A binder for this site on a SnoaL-like protein from Enterobacterales must cover nonpolar and aromatic loop residues while accommodating the charged and polar groups beside them. Nothing here is measured: every structure and outcome comes from a computational prediction.

Target sequence: MDMPSAVQAFFTAEDLDSVVSAFTPDAVVKDEGNTYRGRQAIREWRVAARQKYQYVAEPIEAIAQGDRVKVRARVSGNFPGSPVIPGYLFRLTVEQIDGLEIAYD

Starting 88-residue minibinder: MTMEELIDEMAAHLRVFVEEGDAEAARRFMEAARELMRLRREHPEEVTAEIGPSFGLLYYTFRLAVRRHKAESPEVRRFKEEVRRFLN

In silico complex, binder last:
């Protein structure tokens, strides 16, 4: 699967610092009506998002169109009805993630 | 009821709906989700970092479970329409 390195790091990096470094300093993540601005907020979001259901997200499809990359990822964990496949819409600036929206539609 | 307790209620009702397909479980899920959305609007300072991601995951999973509901009777079709209006 062919993804920009920042997007690959978001899904596969082993340490939190590497995940956060894939974002620009001003990056924005939108997840189900909440907005997380900047690396510190994104760091806290990344930790909290995976804590309750201990889920993992494995990309299964990626489509790049200009500065946008849409990824479908298999999300599995200890929540009812696991696994599911939400969409992740990344916006890139240079080689870093400037925006991410997780689509649960 | 706290936002975290409502998340747990949503998960519990979703589990019943996934396992049994009972319309009452789906209705109770929607009721808990509506209350959580109300509390998030009225008490935004009480929203912890896990609430958004947990709600999104459960909501998406619920939508998939409704779509996979196999019965095609008029009652099931009306139920699916009710859920679709809730989700929009």
């Amino acid at each position: 699967m062919d993804m920009p390195s920042a997007v690959q790091a978001f899904f596969t990096a082993e340490d939190l610092d590497s995940v956060v470094s894939a974002f620009t300093p001003d990056a924005v993540v939108k997840d189900e009506g909440n907005t997380y601005r900047g690396r510190q907020a994104i760091r806290e979001w990344r930790v909290a998002a995976r804590q309750k259901y201990q889920y993992v997200a494995e990309p299964i499809e990626a489509i790049a169109q200009g500065d946008r990359v849409k990824v479908r990822a298999r999300v599995s964990g200890n929540f009812p009805g696991s696994p599911v496949i939400p969409g992740y819409l990344f916006r890139l600036t240079v080689e870093q993630i400037d925006g991410l929206e997780i689509a649960y539609d | 009821m706290t936002m975290e307790e409502l998340i747990d209620e949503m998960a519990a009702h979703l589990r019943v709906f996934v396992e049994e397909g009972d319309a009452e479980a789906a209705r109770r899920f929607m009721e808990a989700a509506r209350e959580l959305m109300r509390l998030r609007r009225e008490h935004p300072e009480e929203v912890t970092a896990e609430i958004g991601p947990s709600f999104g995951l459960l909501y998406y999973t619920f939508r998939l479970a409704v779509r996979r509901h196999k019965a095609e009777s008029p009652e099931v079709r009306r139920f699916k329409e009710e859920v679709r209006r809730f989700l929009n």

Each trial alters the parent sequence, the best design so far. Residues belong to the binder unless labelled as the target's.

Trial 1 changes helix 3: E to I at position 50, G to V at 56, L to D at 58 and Y to F at 60. L58 touches target Y53; Y60 contacts target V84, P86 and Y104 and hydrogen-bonds to the target's I85 backbone. Per the model, affinity probably falls sharply. No reliable pose emerges; burying a carboxylate and removing a hydroxyl are plausible costs.

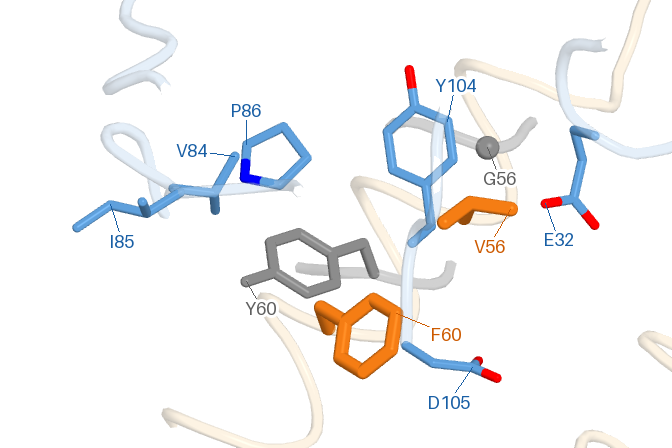
Y60F and G56V overlaid on the parent pose near target E32, V84 and I85 (old side chains gray, new orange, target blue). Here and below, any dashes link polar atoms that lie close in one sampled model; the text counts only contacts that most of the models share.

Trial 2 changes L to F at position 14, against target P80 from helix 1, and Y to I at 60. The predicted effect is decreased binding. F14 keeps its contact, while I60 meets target A103 and Y104. Losing tyrosine's loop packing and hydrogen bond may be responsible.

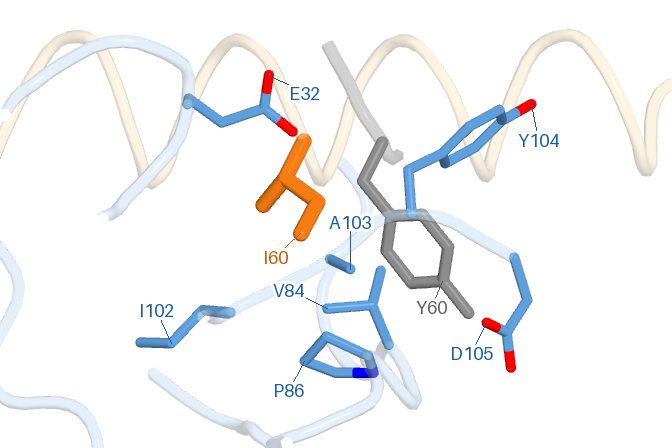
Y60I near target V84, P86, A103 and Y104.

Trial 3 changes Y to H at position 60 and L to K at 64, both against target V84. This variant is modelled as weaker than its parent. K64 hydrogen-bonds to the target's P83 backbone, but H60 loses target I85 and P86. Polar replacements may cover this nonpolar patch poorly.

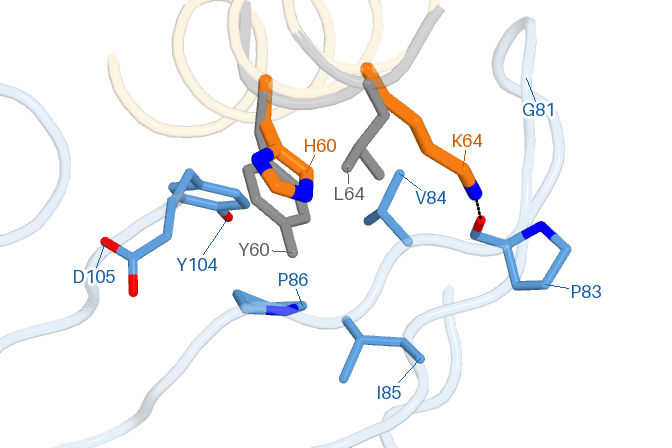
Y60H and L64K near target P83, V84 and Y104.

Trial 4 changes R to Y at position 40, which hydrogen-bonds from helix 2 to target N34, and Y to W at 60. Predicted affinity drops steeply. The binder cannot be placed confidently; tryptophan may be too bulky here.

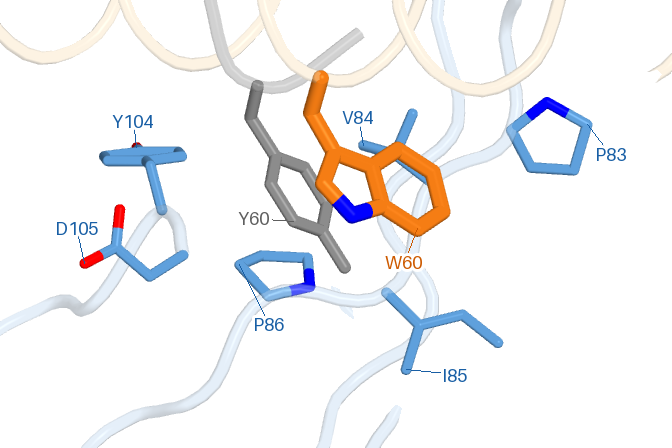
Y60W overlaid on the parent pose near target V84 and P86.

Trial 5 changes V to Q at position 47, A to F at 49, E to Y at 50 and R to K at 63. These loop and helix 3 residues at most graze the target. Computed binding decreases. Both new rings reach target A48, and K63 forms a salt bridge with target E32, leaving the decline unexplained.

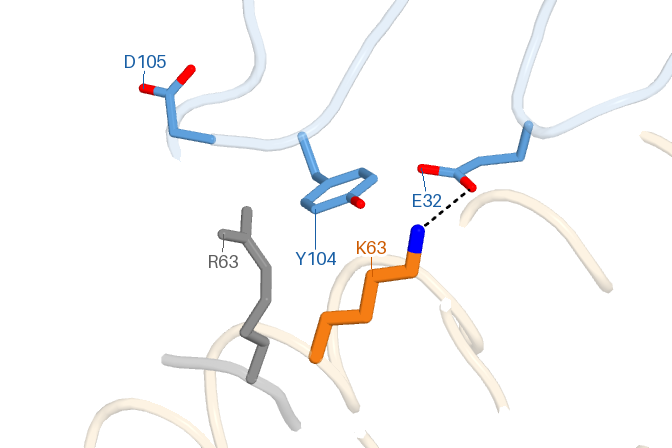
R63K near target E32, Y104 and D105.

Trial 6 changes V to N at position 18, against target G81, and S to Y at 54, which skims target K52 and Y53. A weaker binder is predicted. Y54 adds packing and hydrogen bonds, but N18 loosens its contact and L57 leaves target Y55, perhaps outweighing those gains.

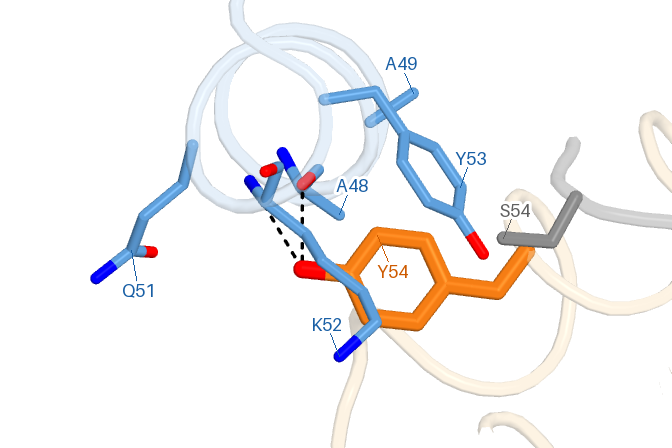
S54Y near target A48, K52 and Y53.

Trial 7 changes P to L at position 53, G to V at 56, L to I at 57 and T to V at 61. This helix 3 face covers target A49, Y55, F79, G81 and V84. Modelled affinity is essentially unaltered, so the parent sequence stays. V56 and I57 reach target Y104 while Y60 loses target P86, suggesting an even exchange of packing.

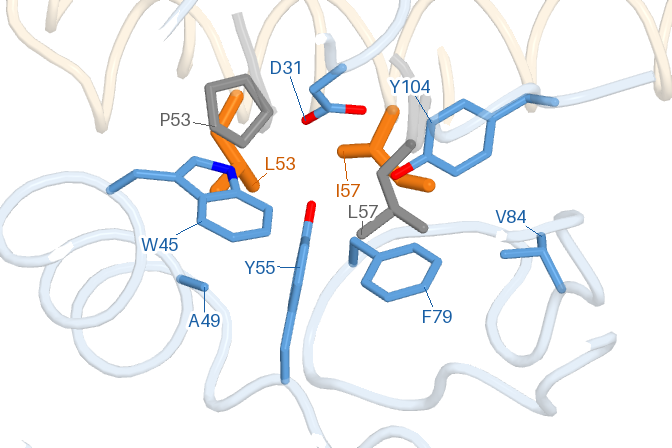
L57I and P53L near target A49, Y55 and F79.

Trial 8 changes L to M at position 14 and Y to R at 60, which rest on target P80 and P86, respectively. The prediction is a large decrease in binding. No dependable pose results; flexible, charged arginine may substitute poorly for the ring.

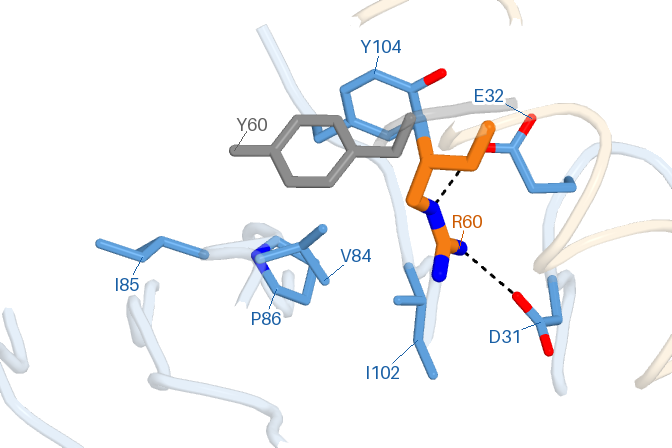
Y60R near target E32, V84 and P86.

Trial 9 changes E to D at position 4, L to Y at 14, R to M at 15 and G to N at 52. L14 and R15 contact target P80; E4 and G52 graze target K52 and N34, respectively. The variant is predicted to bind far more weakly. Its placement is uncertain, as is the cause.

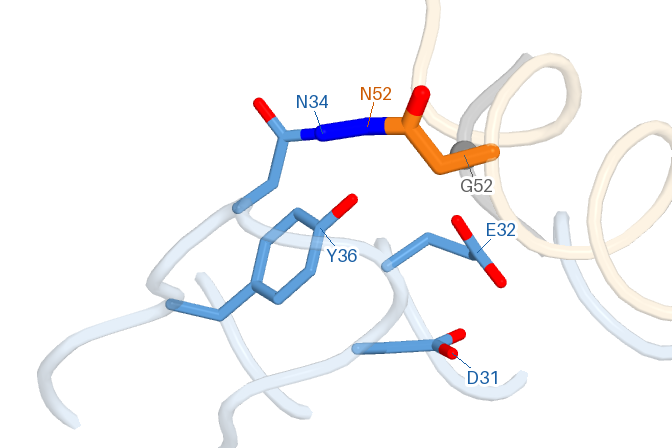
G52N near target N34 and Y36.

Trial 10 changes G to K at position 52, on helix 3 beside target N34, and P to E at 74, on helix 4 without steady target contact. Per the model, affinity rises greatly, and both changes enter the parent sequence. K52 lies against target N34, L87 reaches target G33, and Y60 trades target Y104 for E32 and A103. Lysine's long side chain plausibly supplies packing that glycine cannot.

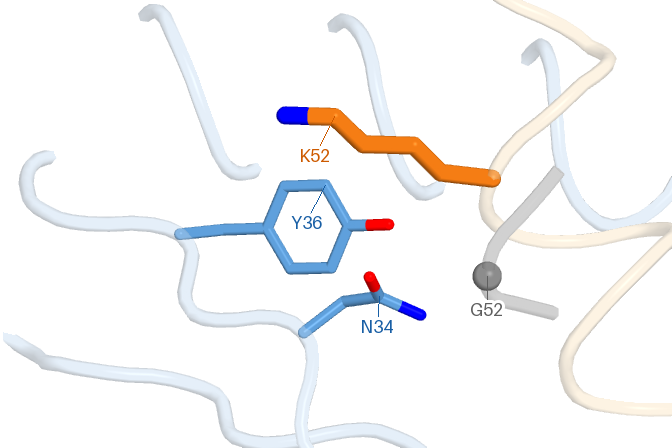
G52K near target N34 and Y36.

Trial 11 changes A to E at position 11, E to V at 50, K to Q at 52 and L to F at 87. The originals touch target P80, Q51, N34 and G33, respectively. Computed binding decreases. E11 and Q52 hydrogen-bond to target Y53 and N34, but the bond to target Q51 disappears, and partly burying E11 may be costly.

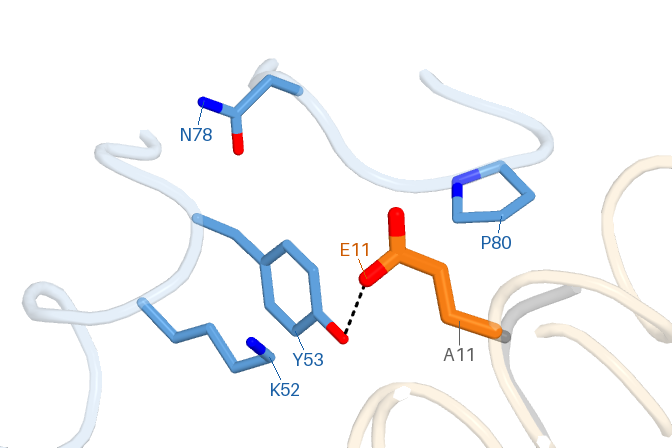
A11E near target Y53 and P80.

Trial 12 changes L to F at position 14, against target P80, and R to E at 40, now only brushing target N34. A much weaker binder is predicted. F14 reaches target G81 as V18 loses it, suggesting crowding, and E40 makes no steady contact.

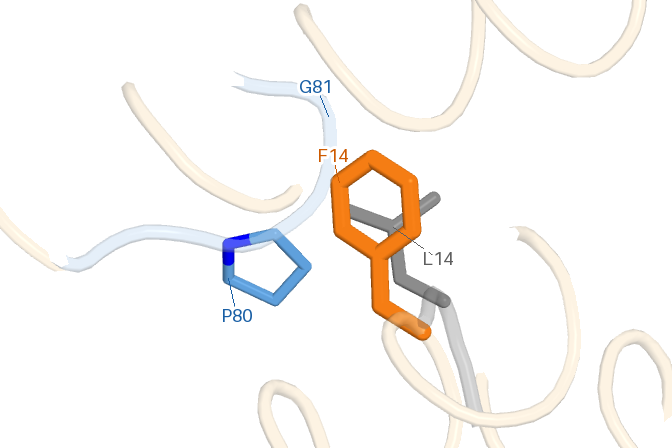
L14F near target P80 and G81.

Trial 13 changes P to G at position 53, S to Q at 54, Y to F at 60 and L to F at 87. P53 covers target A48 and A49, while Y60 spans target E32, V84, P86 and A103. Modelled affinity falls sharply. No trustworthy pose emerges; glycine's flexibility or the missing hydroxyl could contribute.

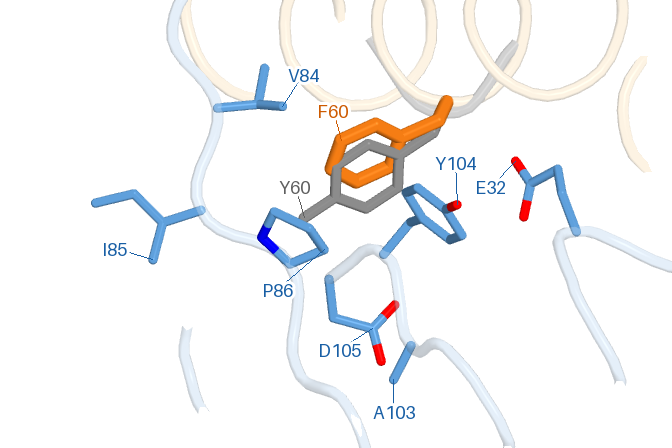
Y60F near target E32, V84, P86 and A103.

Trial 14 changes I to L at position 7, A to L at 11, E to F at 50 and L to I at 57. The last three contact target P80, Q51 and F79, respectively. A large decrease in binding is expected. With the pose unresolved, excess bulk at 11 or 50 is only a possibility.

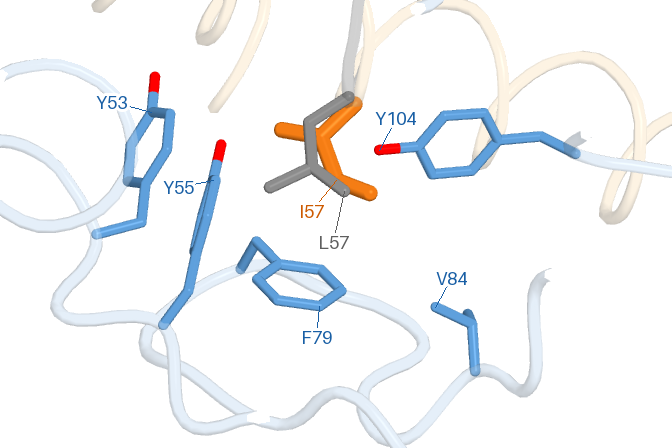
L57I near target Y53, Y55 and F79.

Trial 15 changes D to Q at position 8, V to T at 18, K to T at 52 and G to K at 56. D8 forms a salt bridge with target K52; the binder's K52 contacts target N34. The variant is modelled as far weaker. The binder shifts and K56 hydrogen-bonds to target N34, while Q8 and T52 disengage, probably removing useful anchors.

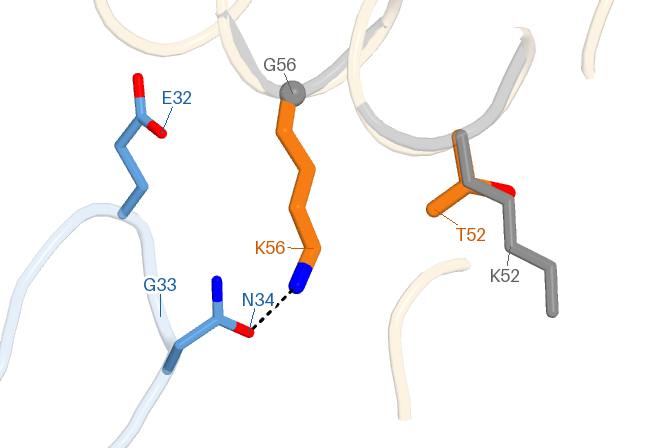
G56K and K52T near target E32 and N34, with the parent overlaid on the new pose.

Trial 16 changes L to F at position 14, R to E at 15, K to Y at 52 and G to E at 56. The first two contact target P80, K52 meets target N34, and G56 grazes target E32. Predicted affinity drops steeply. No clear pose forms; repulsion between E56 and target E32 is one possible cause.

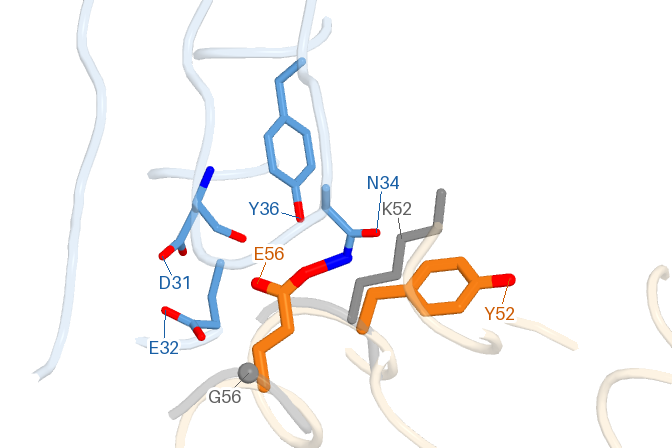
G56E and K52Y near target D31, E32 and N34.

Trial 17 changes I to D at position 51, which lacks steady target contact, and K to T at 52, against target N34. The computed effect is a large decrease in binding. T52 retains that contact, but L58 loses target Y53. Aspartate and threonine, both poor helix formers, may unsettle helix 3.

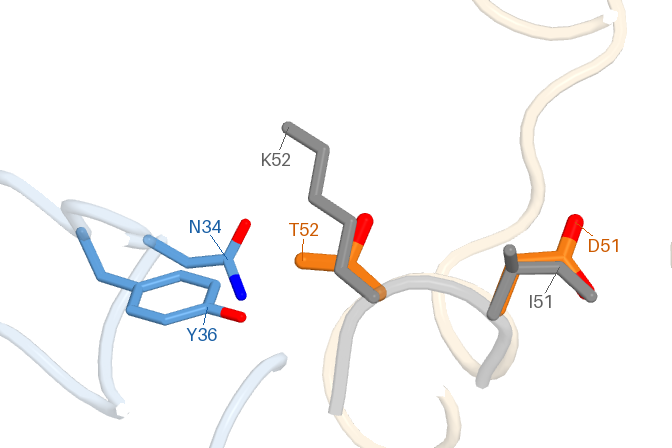
K52T and I51D near target N34 and Y36.

Trial 18 changes R to Q at position 15, E to R at 35, K to A at 70 and E back to P at 74. Only R15 steadily touches the target, at P80. The variant is predicted to bind more strongly and becomes the parent sequence. Q15 keeps that contact, E4 gains a salt bridge with target K52, and L57 regains target Y55, suggesting an indirect benefit that no single change can claim.

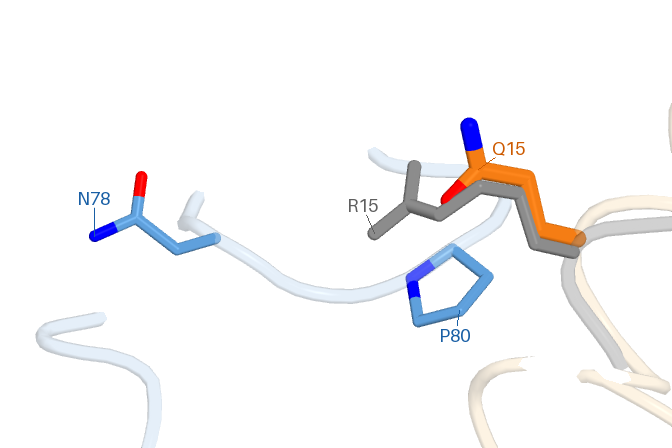
R15Q near target N78 and P80.

The best design, from trial 18, differs from the start by Q15, R35, K52 and A70 and is predicted to bind far better, with a confidently modelled interface.

Final sequence: MTMEELIDEMAAHLQVFVEEGDAEAARRFMEAARRLMRLRREHPEEVTAEIKPSFGLLYYTFRLAVRRHAAESPEVRRFKEEVRRFLN

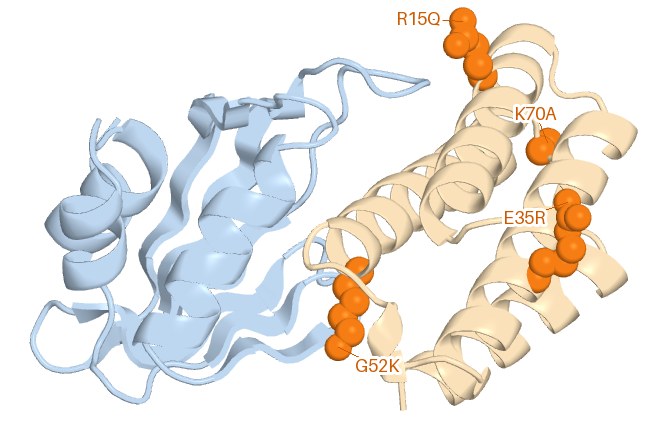
The final complex, with the target pale blue, the binder pale orange and side chains differing from the start as orange spheres.

The predictions favor a nonpolar helix 3 face, with P53, L57, L58 and L64 covering target A49, F79, Y53 and V84, respectively; some aliphatic exchange is tolerated. They favor tyrosine at 60 and lysine at 52, beside target N34: every replacement of either fares worse, although always alongside other changes. On helix 1, modest side chains at 11, 14 and 18 suit target P80 and G81. Complementary charges border this packing, with E4 and D8 facing target K52, and R63 facing target E32. The predictions argue against aromatic bulk at 14 and acids at 51, 56 or 58, and they do not reliably reward new contacts bought at the expense of existing ones.